The target is a bacterial heme-binding protein.

Target sequence: MLGNAKYITLEAAQMMAAAGEAEARKNNWNVAIAILDGGANLILFQKMDDTQLGSIDVAIGKARTAVNFKRPTKAIEELIAGGRAGFLALEGVTPLQGGLPVIVDGKAIGAVGVSGVLSAQDEQVAQAAINALG

Starting binder sequence: SILELIKMYFFYKSLKKIKKDPELFRFYVKSDINDAGRKLANLKKEDPELAKKLTKEFKEVEKELKDNFDKASDEELQKIILKYYRVAALTL

Folding the sequences together gives this model.
């Protein structure tokens, strides 16, 4: 029996990235924004000028972690800070706040990852991107 | 803390990736420094005492870089940038 799930179109990803960028600009922040699909494949990446280079791979890694674990990367960060360091042994985990899954009808259909400012501010931008979906 | 170590690990990885091309490395050093002032101003809103301390450290790094950019080896520039790492690591 086959299931049904919504997917993030390129148009939706563009709206999300624009909303995230607008939130960053409102606060005078430079960030990298990554938007991934339900299989953790990159749909769209944008980097505002002068965003530090270390944030490129980190933004993508946050989005990958969020969709693969179906939860905010803050939750993974907190598990590690609380002593669950075994998560560091998992390949491809970026356990830094600023990644959020896109949940629709109880399914993680993708994720947004943001890097370039403080971790809570990264997450604020990611949430603004998700809010663009409605 | 372990989060600080994780942030240092990702910062270190970014430097290793860039070091393959000295001209590209120097370009990105300039870009990161251009953003540091903005990052410190934003930090001042959240933690003014930490921002004050890091701003003093950053001004020392900026002066050292300005005085040495054209004549410093890539290794010397890397050492200067590592002094800036606390600002960089906070904003991953």
């Amino acid at each position: 029996m086959l299931g049904n799930a919504k997917y993030i179109t390129l148009e939706a990803a563009q709206m999300m990235a624009a909303a995230g960028e607008a939130e960053a600009r409102k606060n005078n922040w430079n960030v990298a924004i990554a938007i991934l699909d339900g299989g953790a494949n990159l749909i769209l990446f944008q980097k505002m000028d002068d965003t530090q280079l270390g944030s490129i791979d980190v933004a993508i890694g946050k989005a990958r972690t969020a969709v693969n674990f179906k939860r905010p990367t803050k939750a993974i960060e907190e598990l590690i800070a609380g002593g669950r360091a075994g998560f560091l042994a998992l390949e491809g985990v970026t356990p830094l706040q600023g990644g959020l899954p896109v949940i629709v009808d109880g399914k993680a259909i993708g994720a947004v990852g943001v890097s370039g400012v403080l971790s809570a501010q990264d997450e604020q931008v990611a949430q603004a991107a998700i809010n663009a979906l409605g | 803390s372990i989060l600080e170590l994780i942030k240092m690990y990702f910062f270190y990885k970014s430097l290793k990736k860039i070091k393959k091309d000295p001209e590209l490395f120097r370009f990105y050093v300039k870009s990161d420094i251009n953003d540091a002032g903005r990052k410190l101003a934003n930090l001042k809103k959240e933690d003014p005492e930490l921002a004050k301390k890091l701003t003093k450290e950053f001004k020392e790094v900026e002066k050292e870089l300005k005085d040495n950019f054209d004549k410093a080896s890539d290794e010397e520039l890397q050492k200067i940038i590592l002094k800036y790492y606390r600002v960089a690591a906070l904003t991953l």

All structures and outcomes here are computed rather than measured, and every statement about binding rests on a prediction of how good the interface is.

Step 1 makes the mutation L3M in the starting binder, and predicted affinity is higher. In the binder's first helix, Leu3 rests against the target's Glu77 and Ala81, whereas Met3 lies against Glu77 and Ile80. The longer, more flexible side chain may fit this helical surface better. Elsewhere, binder Asn42 gains a hydrogen bond to target Gln121, and binder Leu90 meets target Leu118. This design becomes the template, the best so far and the base for further mutations.

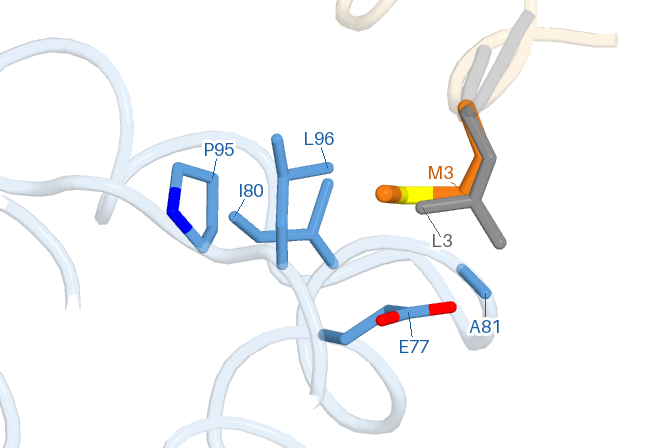
L3M beside target Glu77, Ile80 and Ala81, with the old side chain in gray, the new one in orange and target residues in blue. The close-ups each come from a single predicted structure, whose polar contacts are dashed; the description keeps to bonds found in a majority of the models.

Step 2 combines K39R, N42L, E46R and A88D, and the design ranks far lower. In the template, binder Lys39 and the backbone of Ala88 hydrogen-bond to target Gln52, while binder Asn42 bonds to target Gln121 and binder Glu46 lies against target Leu118. The variant cannot be placed reliably on the target, so its contacts are unknown. Leucine cannot make asparagine's side-chain hydrogen bonds, but any of the mutations could be responsible. The template is unchanged.

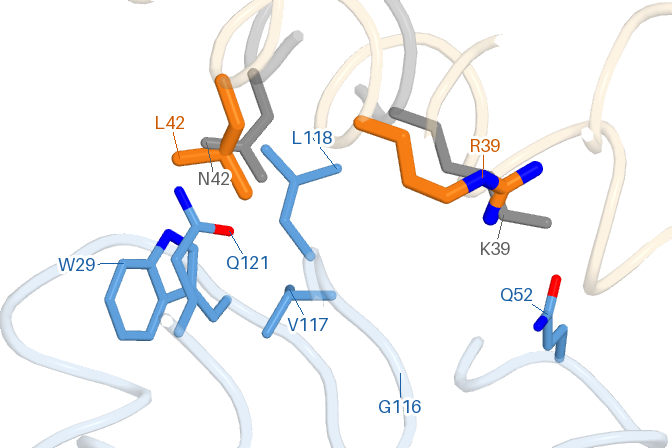
K39R and N42L laid onto the earlier design's pose, near target Gln52, Gly116 and Gln121.

Step 3 pairs P48S with L92F, and predicted binding is much stronger. Binder position 48, in a loop, has no lasting target contact as either residue. At the binder's C-terminus, Leu92 touches target Gly54 and Val58, and Phe92 extends this to Gln52 and Ser55. Its backbone keeps a hydrogen bond to target Lys62 but loses the one to Ser115. The broad ring plausibly covers more of the surface around the small Gly54, though an indirect effect of Ser48 cannot be excluded. Binder Asn34 also gains a bond to target Asp50, and binder Lys39 one to the backbone of target Gly116. Both mutations enter the template.

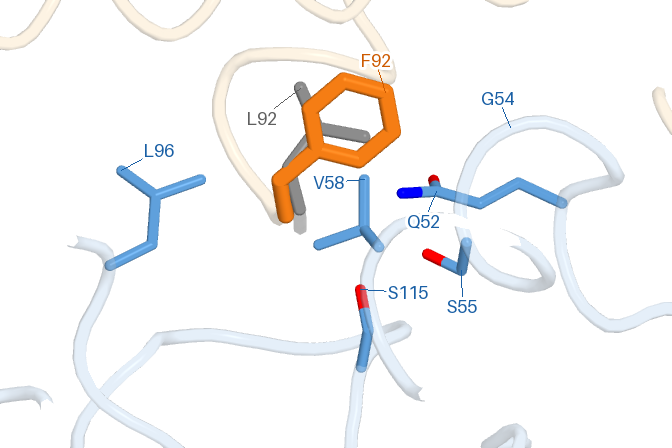
L92F among target Gln52, Gly54, Ser55 and Val58.

Step 4 introduces Y28F, S31D, R38K and N42Q, all in the binder's second helix. The predicted effect is strongly negative. In the template, Tyr28 leans on target Leu53, Ser31 hydrogen-bonds to target Asp50, and Arg38 and Asn42 both bond to target Asn28. The variant has no dependable modelled position. Asp31 would put a negative charge beside Asp50, and the swaps at 38 and 42 alter the reach of polar groups, so several causes are plausible. None of these mutations is kept.

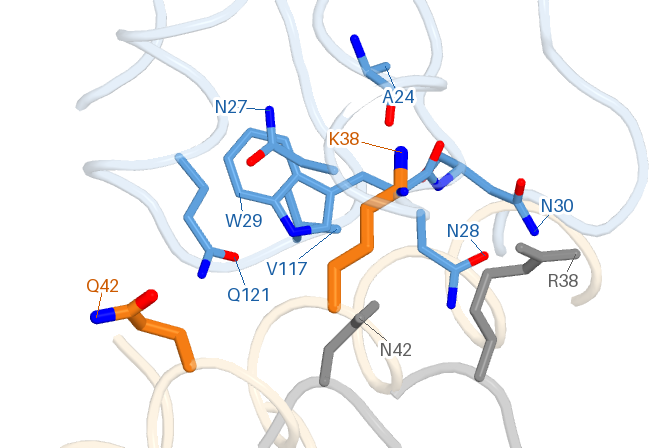
R38K and N42Q laid onto the earlier design's pose, near target Asn28, Trp29 and Asn30.

With F10H, L40A, A41E and L90E in step 5, predicted affinity is much higher. Binder Phe10 sits against target Val58, Thr94, Pro95 and Leu96, while the smaller, more polar His10 only brushes that patch. Binder positions 40 and 41 stay clear of the target, and Glu90 grazes target Leu118. These local changes do not explain the gain. Binder Ile2 now settles against target Ile80, Ala85 and Leu88, which suggests better seating of the first helix, but no single mutation can be credited. This variant is the new template.

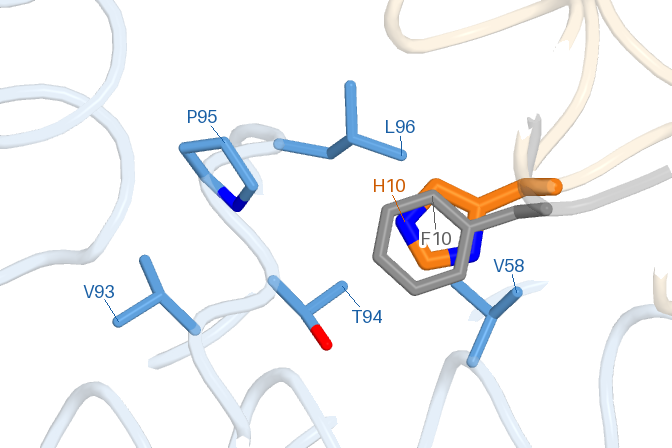
F10H next to target Val58, Thr94, Pro95 and Leu96.

Step 6 tries I2K, M3K, T91G and F92L, a set predicted to be very harmful. Binder Lys2 gives up most of the nonpolar contact of Ile2, although Lys3 forms a salt bridge with target Glu77. Binder Thr91 hydrogen-bonds to target Gln52 and pairs its backbone with target Gly116 and Val117, and Gly91 loses these bonds. Leu92 shifts from target Gly54 and Val58 to Leu96. Both ends of the binder appear to lose their grip, and the new salt bridge does not compensate. The template stays.

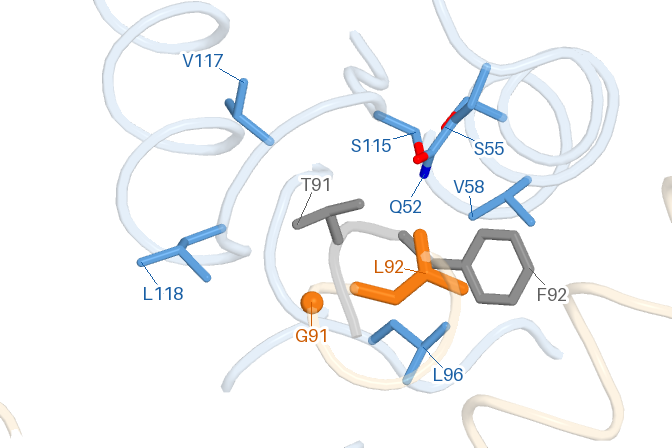
F92L and T91G near target Gln52, Val58, Leu96 and Val117.

In step 7, K39S and Y85W together rank far lower. Binder Lys39 reaches both Gln52 and the Gly116 backbone of the target, while the short Ser39 reaches neither. Binder Tyr85 only skims target Leu53, and Trp85 makes no lasting contact. Losing the lysine's hydrogen bonds is the likelier cause, though the pair is not separated. Both are dropped.

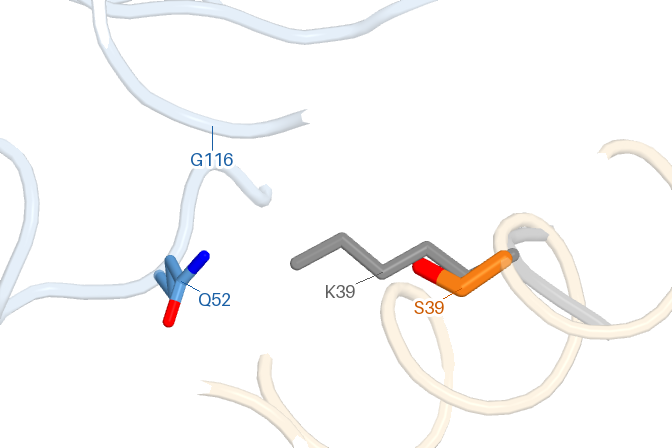
K39S with target Gln52 and Gly116.

Step 8 brings H10F, N42L, L43P and T91I, and predicted binding is much weaker. The prediction settles on no trustworthy arrangement. Binder His10 has only light contacts to lose, but Leu42 and Ile91 lack the polar groups that bond to target Asn28 and Gln52. Proline replaces a leucine resting on target Leu118 and probably distorts the binder's second helix. The result says little about restoring Phe10, and the template is retained.

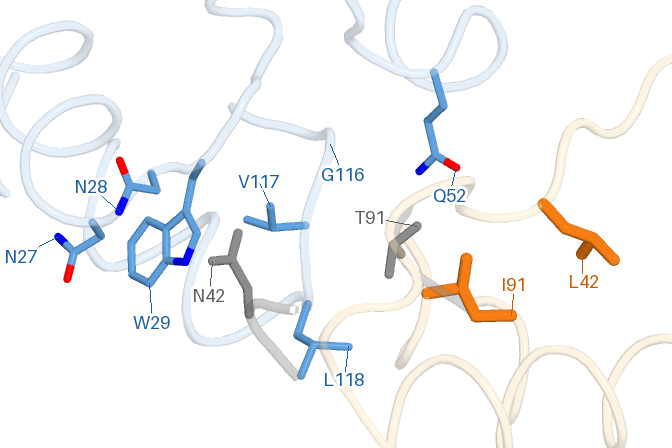
T91I and N42L near target Asn28, Gln52, Gly116 and Val117.

Step 9 makes S31V alone, and the predicted effect is large and negative. The hydroxyl of binder Ser31 hydrogen-bonds to target Asp50. Val31 still touches that residue but offers a nonpolar surface to a carboxylate, which likely explains the penalty. Farther away, binder Ile2 loses target Ile80 and Ala85. Ser31 stays in the template.

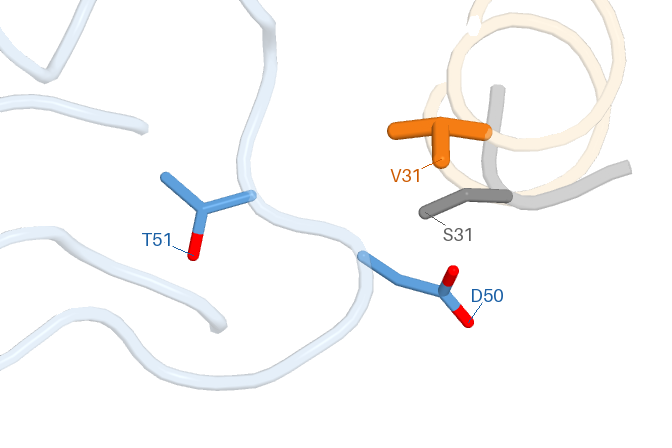
S31V beside target Asp50 and Thr51.

For K17Q with E90Q in step 10, predicted affinity is lower. Binder Lys17 lays its chain along target Leu53 and forms a salt bridge with Asp57, and the neutral Gln17 does neither. Binder Lys13 takes over the bridge, perhaps softening the loss. Gln90, like Glu90, meets the target only lightly around Leu118. Neither mutation is carried forward.

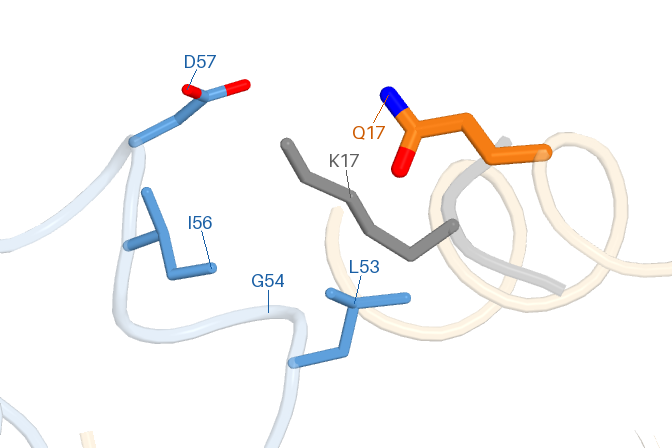
K17Q near target Leu53 and Asp57.

Step 11 tests T91F by itself, and it is predicted to be very harmful. Binder Phe91 lies against target Val117 and Leu118 and keeps its backbone bond to Gln52. It loses the threonine's side-chain bond to Gln52 and the backbone pairing with Gly116 and Val117. The site seems to need a compact residue with a hydroxyl more than it needs extra nonpolar surface. The template keeps Thr91.

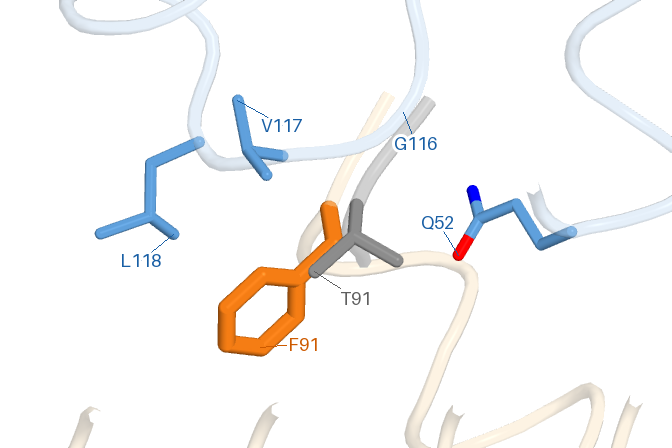
T91F against target Gln52, Gly116, Val117 and Leu118.

Step 12 combines I2V, Y28M, R38M and E90V, and the variant ranks far lower. The shorter binder Val2 holds target Leu88 but not Ile80 or Ala85. Binder Met38 still lies against target Asn28 and Asn30, without the arginine's hydrogen bond. Met28 preserves the contact with target Leu53, and Val90 remains peripheral. The losses at 2 and 38 are the visible suspects, and the set is discarded.

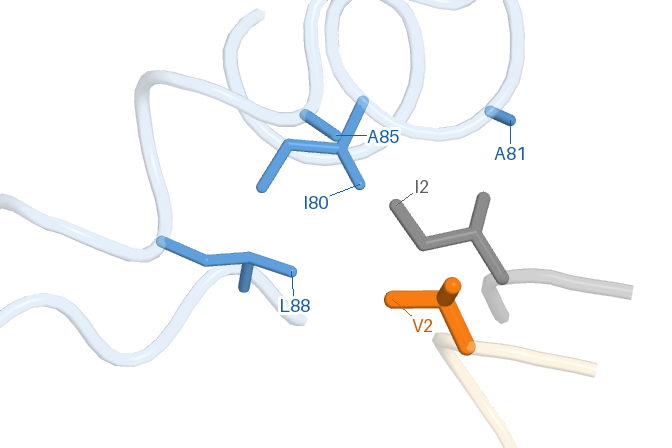
I2V facing target Ile80, Ala85 and Leu88.

N34F, R38K, E46D and T91F make up step 13, where predicted binding is much weaker. In the template, these binder positions hydrogen-bond to target Asp50, Asn28, Gln121 and Gln52, respectively. The variant's placement is too uncertain to show what survives. T91F already carries a large penalty alone, so the others cannot be judged. The template does not change.

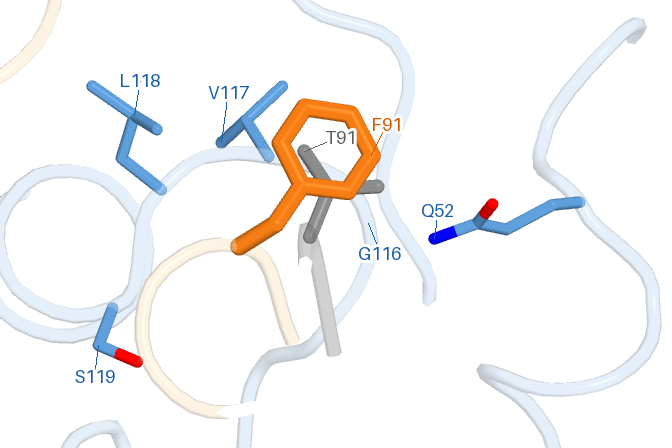
T91F near target Gln52, Val117, Leu118 and Ser119.

Step 14 applies I6F, K39Y, L43A and L54F, with a strongly negative predicted effect. In the template, binder Ile6 nestles against target Leu88 and Pro95, and binder Leu43 and, faintly, Leu54 touch target Leu118. No reliable complex emerges for the variant. Crowding at 6, lost coverage at 43 or removal of the Lys39 amine could each contribute. These mutations are left behind.

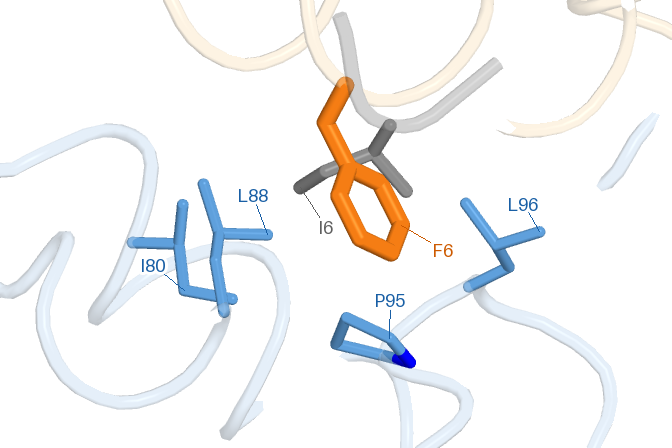
I6F near target Ile80, Leu88, Pro95 and Leu96.

Step 15 changes only N42R, and predicted affinity is much lower. Binder Asn42 hydrogen-bonds to both the backbone and the side chain of target Asn28, whereas Arg42 merely rests against it. A short amide can donate and accept at close range, and arginine is probably too long to match that geometry. Binder Ile2 also leaves its nonpolar patch, hinting at a wider shift. Asn42 is kept.

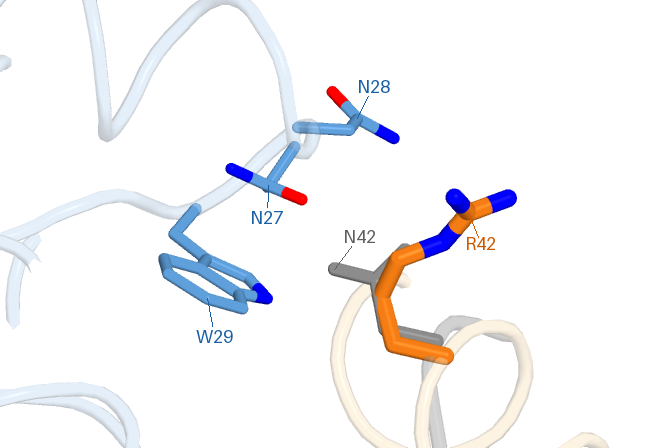
N42R beside target Asn27, Asn28 and Trp29.

Step 16 pairs N42Q with E46K, which together rank far lower and leave the binder's position unresolved. Gln42 retains the amide but adds a carbon, which may misalign it with target Asn28. Lys46 reverses the charge of a binder residue that hydrogen-bonds to target Gln121. Either could matter, although every tested replacement of Asn42 comes with a large predicted loss. The template stands.

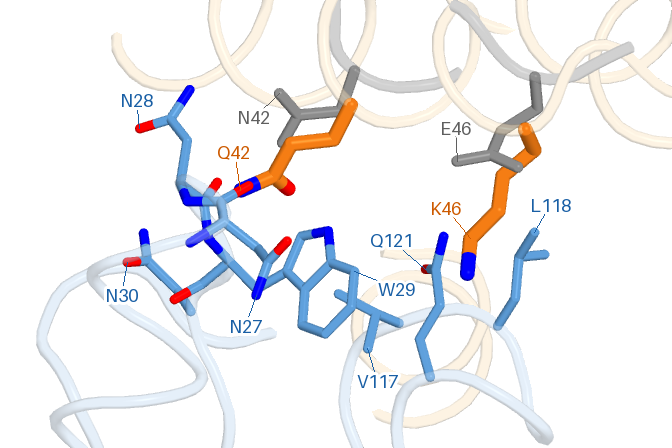
N42Q and E46K laid onto the earlier design's pose, near target Asn28, Leu118 and Gln121.

In step 17, Y84W and A88E are predicted to be harmful. Binder Tyr84 brushes target Gln52 and Trp84 does not, while Glu88 keeps the backbone bond that Ala88 makes to Gln52. Across the interface, binder Asn34 loses target Asp50. The small local changes do not clearly account for the result, and neither mutation is adopted.

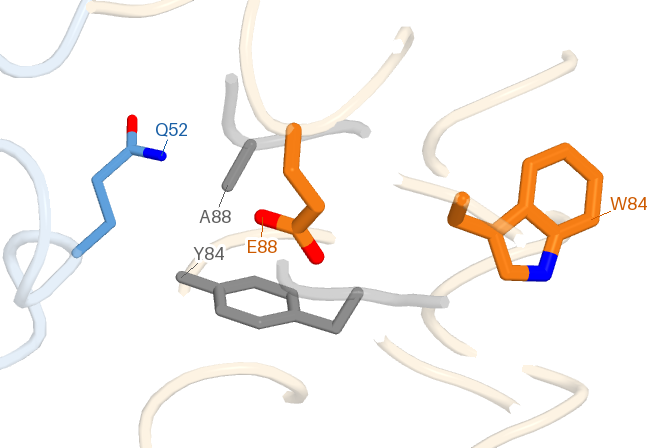
A88E and Y84W around target Gln52.

The best design overall is the template from step 5, carrying L3M, F10H, L40A, A41E, P48S, L90E and L92F. It ranks far higher than the starting binder, and its interface is predicted with confidence.

Final binder sequence: SIMELIKMYHFYKSLKKIKKDPELFRFYVKSDINDAGRKAENLKKEDSELAKKLTKEFKEVEKELKDNFDKASDEELQKIILKYYRVAAETF

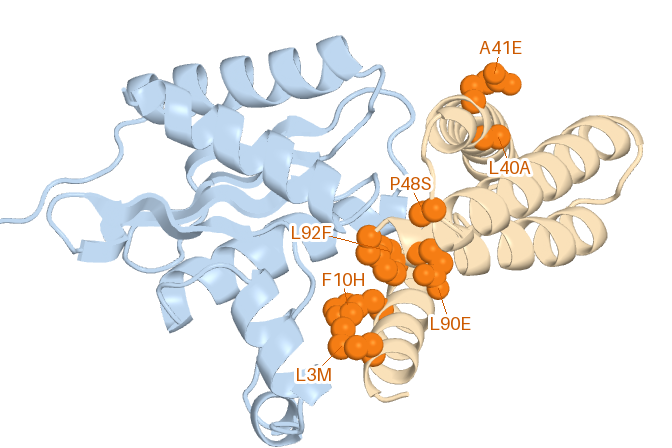
The whole final complex, with the target in pale blue, the binder in pale orange and side chains that differ from the start as orange spheres.

Against this target, the predictions favor closely fitted polar contacts flanked by nonpolar anchors. The clearest preferences, each tested by a single mutation, are binder Ser31 at target Asp50, binder Asn42 at target Asn28, and binder Thr91 at target Gln52, Gly116 and Val117. All are compact, hydrogen-bonding side chains. Combined mutations also support long, positively charged binder residues: Lys17 for target Asp57, Arg38 for Asn28, and Lys39 for Gln52 and Gly116. Binder Asn34 and Glu46 add bonds to target Asp50 and Gln121.

For the anchors, the predictions favor binder Ile2, Met3 and Ile6 over the target surface formed by Ile80, Ala81, Ala85, Leu88 and Pro95. The best design also places Tyr28 on target Leu53, Leu43 on target Leu118, and an aromatic Phe92 over target Gly54 and Val58. The changes to avoid are nonpolar or longer side chains at the compact polar sites and, less certainly, shortening or neutralizing the basic residues or putting charges at positions 2 and 3.